The target is a death-on-curing family toxin (type II toxin-antitoxin system) from a Chloroflexota bacterium, possibly a single domain of it: MTPMRRFPSIETVIQVHADLISQFGGVPGIRDAEALESALLRPWVGDYDGIAAEAAALMEGLFHYRPFYDGNKRTATAIGEIFLQGNGYFIAVDDIFDAFYFFVQ

The starting binder is a 114-residue nanobody: QVQLVESGGGLVQVGGSLRLSCVVSGSIFSTSIVGWYRQAPGKRREMVADILPGGATIYAGSVKGRFTISRDNAKKTSYLQMNNVKPEDTGVYYCRLGGDRTYWGQGTQVTVSS

Modelled complex:
Amino acid sequence: MTPMRRFPSIETVIQVHADLISQFGGVPGIRDAEALESALLRPWVGDYDGIAAEAAALMEGLFHYRPFYDGNKRTATAIGEIFLQGNGYFIAVDDIFDAFYFFVQ
Amino acid sequence: QVQLVESGGGLVQVGGSLRLSCVVSGSIFSTSIVGWYRQAPGKRREMVADILPGGATIYAGSVKGRFTISRDNAKKTSYLQMNNVKPEDTGVYYCRLGGDRTYWGQGTQVTVSS
């Protein structure tokens, strides 16, 4: 039986972002802490039905709200995949961000 | 209005294959997420696979590598190809359209026998 939906913690997102900046470069750090909080709450408080819609909402918030100085797209991509896998689901594409980006637009 | 009709269910031996179909009435099909869900007796309905309008697919870990979801927008039909089936795949399989509003089919029974 599928458990209740698991959402990444803010601590997880900050660590993933830091790791991606270390790996790929860019300016580290949180640009807007309220934007980060809002992005993480979006799939939780919104009226999104189904894991694909929830993943899209999460990634779109992390990308468009720009919570970090750099690496928002990479972070959104990684967190989307972590969210799916943490709930026992797997997506078979090379660019998960592109797979979801046009769905929510 | 929008109706979803599943077909193709039945009895299948462990290790065998079965193909489910979901025919949808309504123009909303091509812009919807199509999902296949299943429900075993006494259990919650669970997502097995989704296919996004652009063709990207999402699978539950329990079926990854064995099941394939596909869509044919011209026929307004989704398919779930079930290969190498296991006893735990037994259940009622439902197709679902997701979007502004959610629509469900009536379900089709799949029974995996040894």
């Amino acid at each position: 039986m599928t458990p209740m939906r698991r959402f990444p913690s803010i601590e997880t997102v900050i660590q993933v972002h830091a790791d991606l900046i270390s790996q790929f470069g860019g300016v580290p750090g949180i640009r807007d802490a309220e934007a980060l909080e809002s992005a993480l709450l979006r799939p939780w408080v919104g009226d999104y039905d189904g894991i694909a819609a929830e993943a899209a909402a999460l990634m779109e918030g992390l990308f468009h709200y720009r919570p970090f100085y750099d690496g928002n797209k990479r972070t959104a991509t990684a967190i989307g995949e972590i969210f799916l896998q943490g709930n026992g689901y797997f997506i078979a594409v090379d660019d998960i961000f592109d797979a979801f980006y046009f769905f929510v637009q | 209005q929008v109706q979803l009709v599943e077909s193709g269910g039945g009895l299948v031996q462990v290790g065998g294959s079965l193909r489910l179909s979901c025919v949808v009435s309504g123009s909303i099909f091509s812009t919807s997420i199509v999902g296949w869900y299943r429900q075993a007796p006494g259990k919650r309905r669970e997502m097995v696979a989704d296919i996004l309008p652009g063709g990207a697919t999402i699978y539950a870990g329990s079926v990854k590598g064995r099941f394939t979801i596909s869509r044919d927008n011209a026929k307004k039909t989704s398919y779930l190809q079930m290969n190498n089936v296991k006893p735990e795949d037994t259940g009622v399989y439902y197709c679902r359209l997701g979007g502004d509003r959610t629509y469900w089919g009536q379900g089709t029974q799949v029974t995996v026998s040894s």

The site combines a target strand (Tyr89 to Ala92), helical residues including Ile51, Ala52, Phe100 and Phe103, and loop residues including Met1 and Asp49. The nanobody's CDR2 hydrogen-bonds to the strand backbone, its CDR3 meets Asp49, and CDR1 and the framework add packing. Numbering is sequential along each chain, with no antibody scheme, and all edits are to the binder.

All structures and outcomes here are computed, and none has been tested by experiment.

## Design 1

I33L + P53L + A56L + Y59N gives a large predicted loss against the starting design, the current lead. Binder Ile33 (CDR1) and Pro53 (CDR2) normally rest on target Phe103, while Tyr59 bonds to the strand backbone. The variant has no reliable pose, so the damage cannot be traced to one edit.

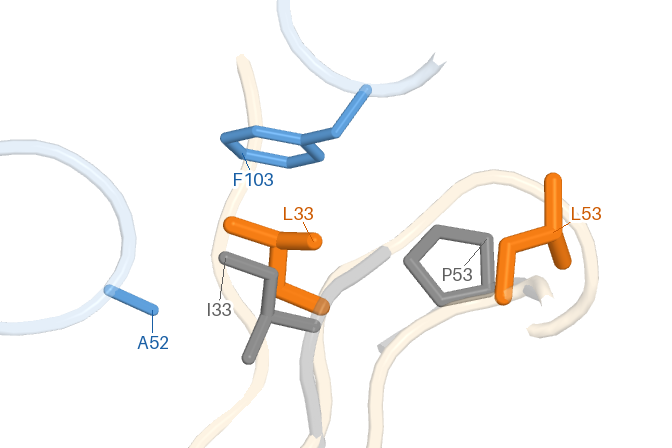
I33L and P53L overlaid on the earlier pose by target Ala52 and Phe103, with old side chains gray, new ones orange and target residues blue. Dashes in these pictures mark polar contacts in a single prediction; a bond that most other predictions lack is treated as absent in the text.

## Design 2

L52Q + P53N + I58F + R96K is a large predicted loss. In the current lead, CDR2's Leu52 lies against target Phe100, and Ile58 against target Tyr89 and Ile91. Polar amides at 52 and 53 may suit the aromatic surface poorly, though the model is too uncertain to tell.

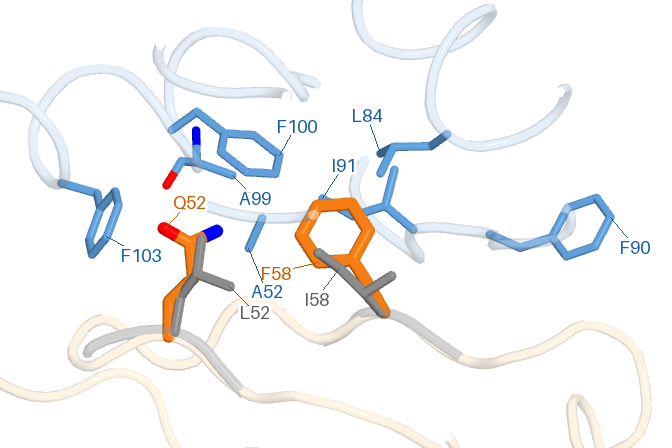
I58F and L52Q overlaid on the earlier pose, near target Ile91 and Phe100.

## Design 3

With D50P + R96Y, the predicted loss is large. Tyrosine cannot reproduce the salt bridge from binder Arg96 to target Asp49. Binder Asp50 only grazes target Ile51 and Ala52, but proline could distort the start of CDR2.

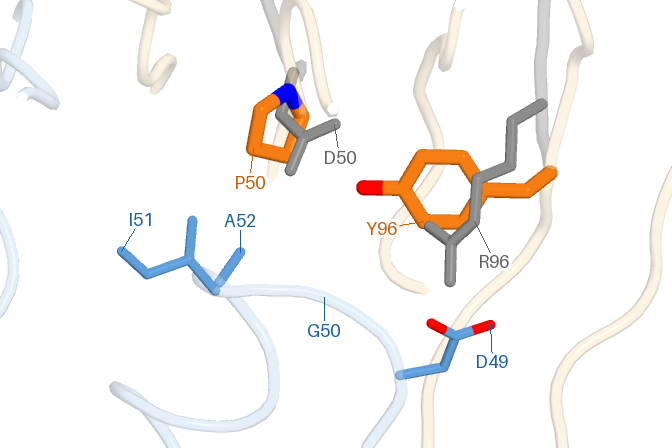
R96Y and D50P beside target Asp49, Ile51 and Ala52.

## Design 4

L52F + A56V brings a large predicted loss. Both edits enlarge hydrophobic CDR2 side chains, one against target Phe100 and one at the fringe of target Val93 and Ala99. No convincing complex forms, which suggests that hydrophobicity alone is insufficient here.

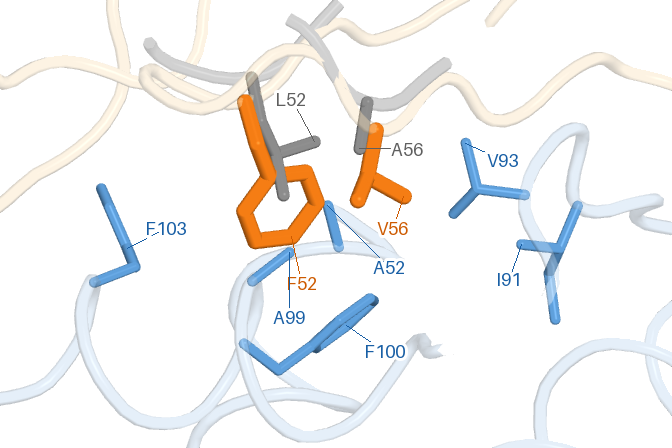
L52F and A56V near target Val93, Ala99 and Phe100.

## Design 5

D50Q + I58N + Y59A + R96K also produces a large predicted loss. Asparagine puts a polar group where binder Ile58 meets the target's hydrophobic strand residues. That is a plausible cost, but three other edits accompany it.

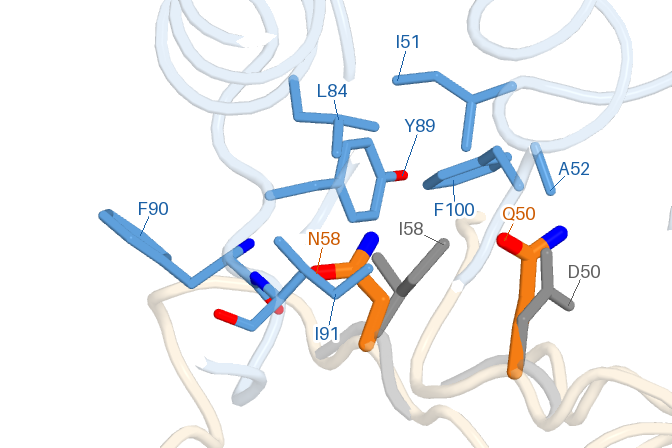
I58N and D50Q overlaid on the earlier pose, near target Ile51, Tyr89 and Ile91.

## Design 6

The pair A56Y + T57G leads to a large predicted loss. Binder Thr57 forms a backbone hydrogen bond with target Ala92. Glycine could keep that bond but may loosen the strand, and tyrosine may be too bulky next door. The unresolved pose leaves both possibilities open.

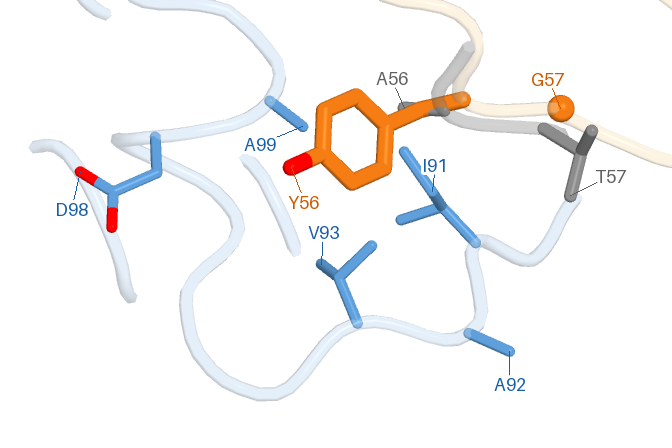
A56Y and T57G beside target Ala92, Val93 and Ala99.

## Design 7

For L52M + P53I + R96Y + T102Y, the result is a large predicted loss. CDR3's Arg96 and Thr102 both hydrogen-bond to target Asp49. Two tyrosines remove the positive charge and add bulk there, although the CDR2 edits could matter as much.

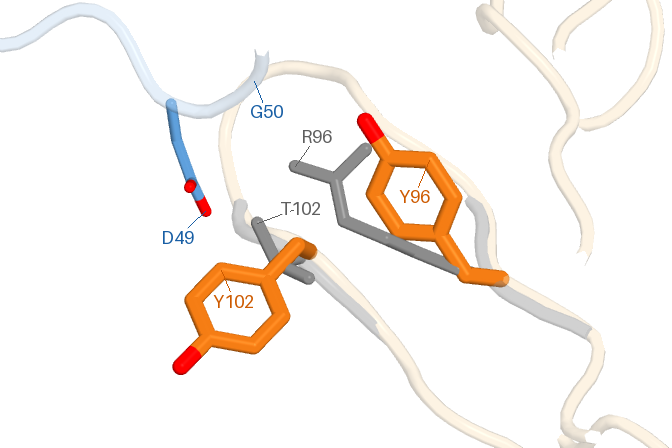
T102Y and R96Y overlaid on the earlier pose, by target Asp49 and Gly50.

## Design 8

L52Y + I58V comes out as a large predicted loss. Tyrosine adds a ring next to target Phe100, while valine shortens the binder's reach toward target Tyr89 and Ile91. Either might spoil a close fit, and no dependable pose emerges.

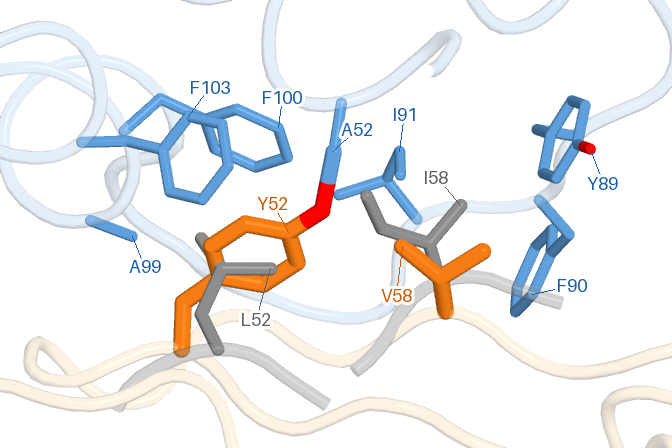
L52Y and I58V near target Tyr89, Ile91 and Phe100.

## Design 9

A large predicted loss follows Y59D + R96F. Phenylalanine offers no charge to target Asp49. Aspartate can in principle keep binder residue 59's backbone bond to target Phe90, but it favors strand geometry less than tyrosine does.

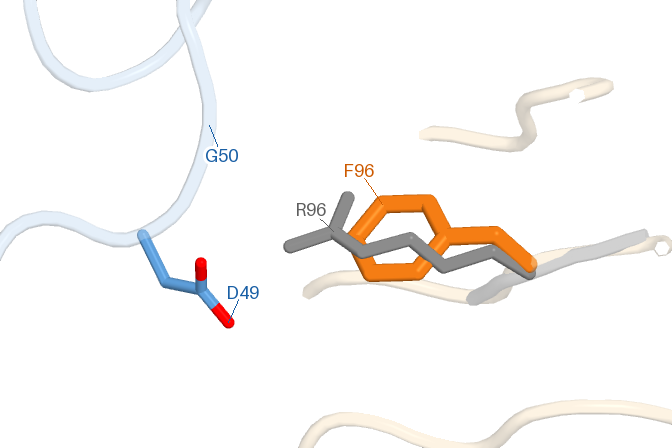
R96F overlaid on the earlier pose, by target Asp49 and Gly50.

## Design 10

I33D + A56S + R101P + T102S leaves the prediction essentially unchanged, and the starting design remains the current lead. Binder Asp33 gives up the packing on target Phe103 and only brushes target Ala52, while binder Pro53 picks up target Phe102. Binder Ser56 stays peripheral, Pro101 makes no lasting contact, and Ser102 keeps the hydrogen bond to target Asp49. The contact from position 33 thus appears dispensable in this combination.

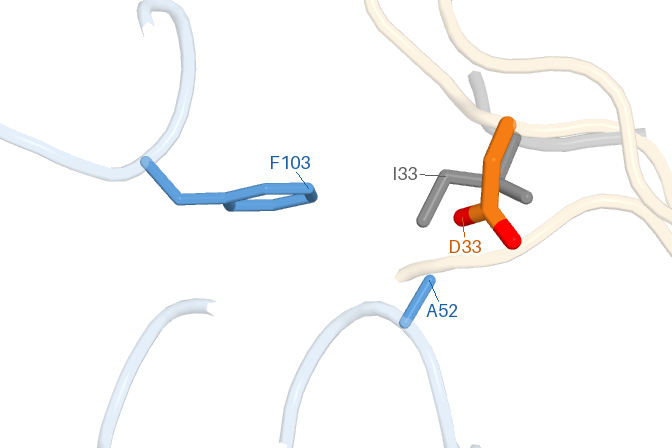
I33D near target Ala52 and Phe103.

## Design 11

L52I + I58D results in a large predicted loss. Isoleucine moves the side-chain branch next to target Phe100, and aspartate brings charge to target Tyr89 and Ile91. Burying a carboxylate is usually costly, but the two effects cannot be separated.

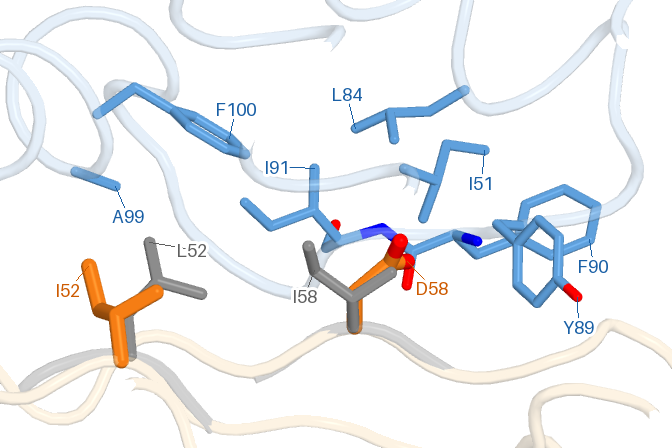
L52I and I58D overlaid on the earlier pose, near target Tyr89, Ile91 and Phe100.

## Design 12

T57M + Y59L yields a predicted gain and becomes the current lead. Both positions keep their backbone hydrogen bonds, to target Ala92 and Phe90 respectively. Binder Leu59 now also packs against the Phe90 ring, and framework Arg44 reaches target Met4. The added nonpolar contact may help, though neither edit is tested alone.

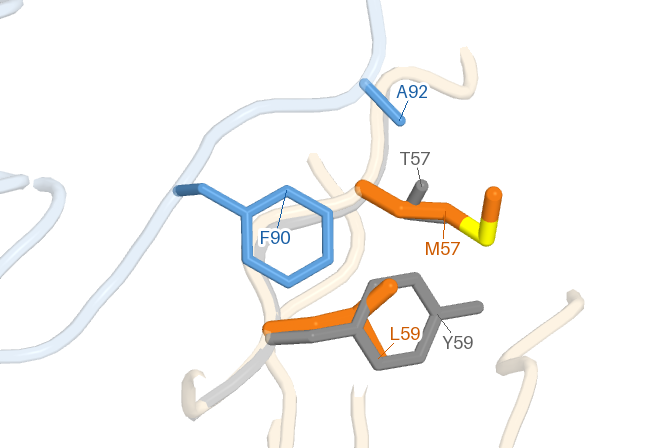
Y59L and T57M beside target Phe90 and Ala92.

## Design 13

I33W + P53W + A56L + I58T causes a large predicted loss. In the current lead, binder Ile58 nestles among target Ala52, Leu84, Tyr89 and Ile91, a pocket that threonine would probably fill less well. Two tryptophans may also crowd target Phe103.

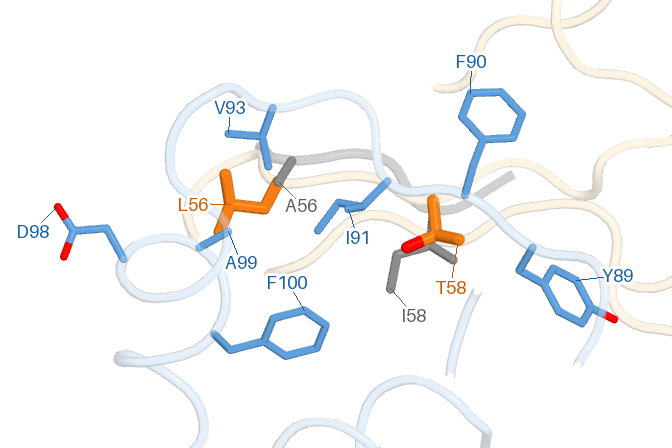
I58T and A56L overlaid on the earlier pose, near target Tyr89, Ile91 and Val93.

## Design 14

L52N + L59D registers a large predicted loss. Binder Leu52 covers target Ala99 and Phe100, and Leu59 lies on target Phe90. The replacements resemble leucine in shape but are polar, which suggests that at least one of these sites needs nonpolar character.

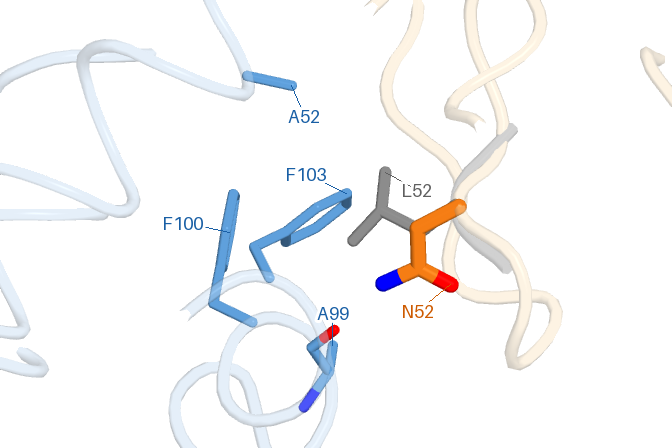
L52N overlaid on the earlier pose, near target Ala99 and Phe100.

## Design 15

P53R + T102Q makes little predicted difference and is not carried forward. Binder Arg53 gives up proline's packing on target Phe103 and merely skims target Phe102. Binder Gln102 keeps the hydrogen bond to target Asp49 and packs against it, while Arg96 stops packing there. These changes may offset one another.

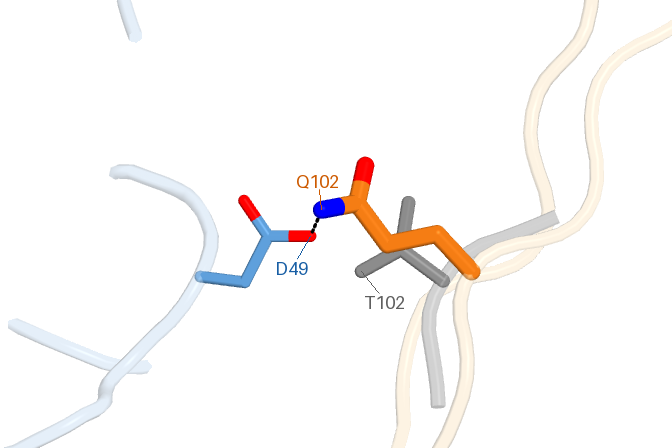
T102Q beside target Asp49.

## Design 16

D50E + I58M ends in a large predicted loss. Glutamate keeps the charge near target Ile51 and Ala52, and methionine keeps position 58 hydrophobic. The contacts offer no explanation, but such mild swaps hint that shape matters at one or both positions.

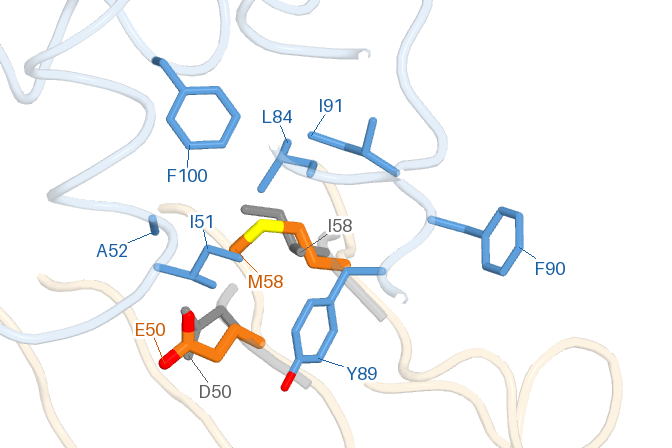
I58M and D50E near target Ile51, Ala52, Tyr89 and Ile91.

## Design 17

R96K + D100K delivers a predicted gain, making it the current lead. Binder Lys96 keeps the salt bridge to target Asp49 but drops arginine's backbone hydrogen bond and packing. Binder Thr102 now packs on Asp49, and Arg44 leaves target Met4. Binder Lys100 has no steady contact, though reversing its charge may suit the acidic target loop. The contacts alone do not explain the gain. R96K also appears in designs 2 and 5, whose other edits now look the likelier cause of those losses.

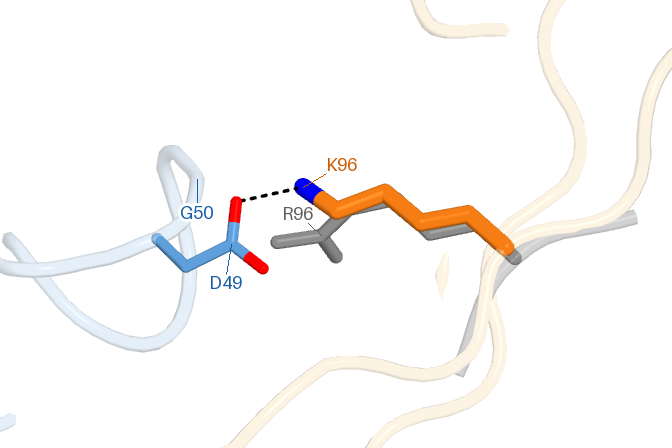
R96K beside target Asp49 and Gly50.

## Design 18

L52F + P53S + L59Y + K96R returns a large predicted loss. Binder Tyr59 and Arg96 are both starting residues compatible with the pose, so suspicion falls on the edits facing target Phe100 and Phe102. L52F is shared with design 4, which is consistent with a ring fitting poorly there.

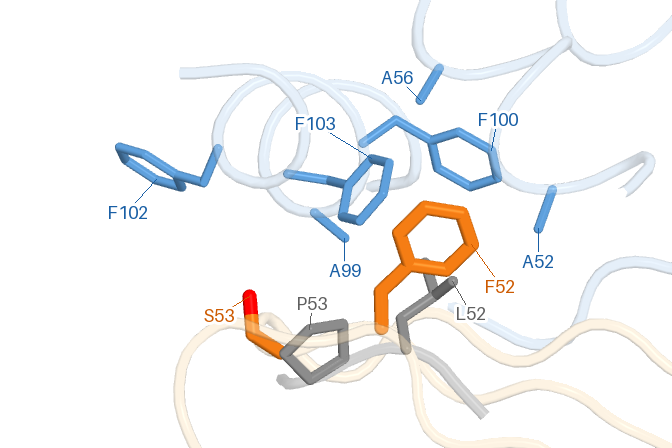
L52F and P53S near target Phe100, Phe102 and Phe103.

## Design 19

L59V + G98T + R101P + T102S gives a predicted gain and takes over as the current lead. Binder Val59 keeps the backbone bond to target Phe90 without leucine's packing, so that packing is evidently optional. In CDR3, Ser102 retains the hydrogen bond to target Asp49 but not the packing, Thr98 hardly reaches Asp49, and Pro101 has no stable contact. No new contact accounts for the gain. Valine's strand preference or a stiffer CDR3 might contribute.

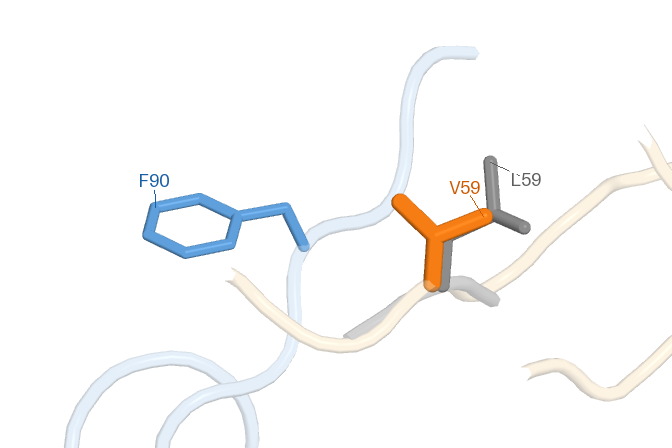
L59V beside target Phe90.

## The final design

Design 19 is the best overall, a large predicted gain over the start, with a confidently modelled interface. It carries T57M + Y59V + R96K + G98T + D100K + R101P + T102S.

Its sequence is: QVQLVESGGGLVQVGGSLRLSCVVSGSIFSTSIVGWYRQAPGKRREMVADILPGGAMIVAGSVKGRFTISRDNAKKTSYLQMNNVKPEDTGVYYCKLTGKPSYWGQGTQVTVSS

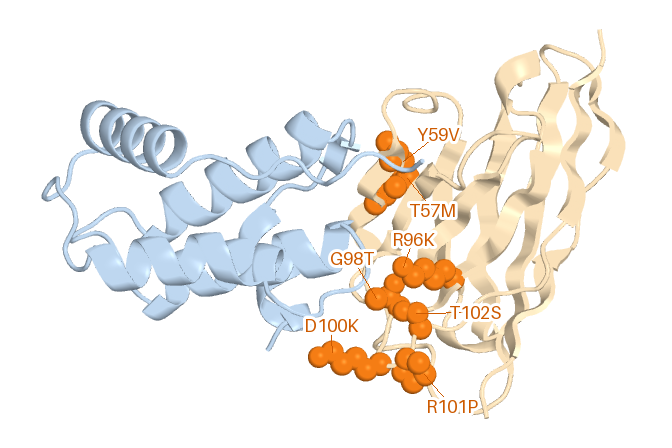
The final complex, with the target pale blue, the binder pale orange and side chains that differ from the start as orange spheres.

## What the target wants

The predictions favor a binder that pairs with the target strand and fits closely against the hydrophobic surface beside it. Binder Val59 and Gly61 bond to the backbone of target Phe90 and Gly88. From the framework, Met47 and Ala60 pack on target Tyr89, Lys64 lies on Phe90, and Arg44 holds the target's N-terminus. Both gains that involve position 59 place an aliphatic side chain there.

Binder Leu52, on target Ala99 and Phe100, and Ile58, among target Ala52, Leu84, Tyr89 and Ile91, are best retained. Every design altering either is a large predicted loss, as is every design altering binder Asp50, although these edits never occur alone. Binder positions 33 and 53, near target Phe103, can each accept a charged residue in some combinations.

At target Asp49, the predictions favor a positive side chain at binder 96 and a hydrogen-bond donor such as serine or threonine at 102. They argue, with the same caveat about combined edits, against aromatics at 96, polar residues at 52 or 58, aspartate or asparagine at 59, and anything bulkier than serine at 56.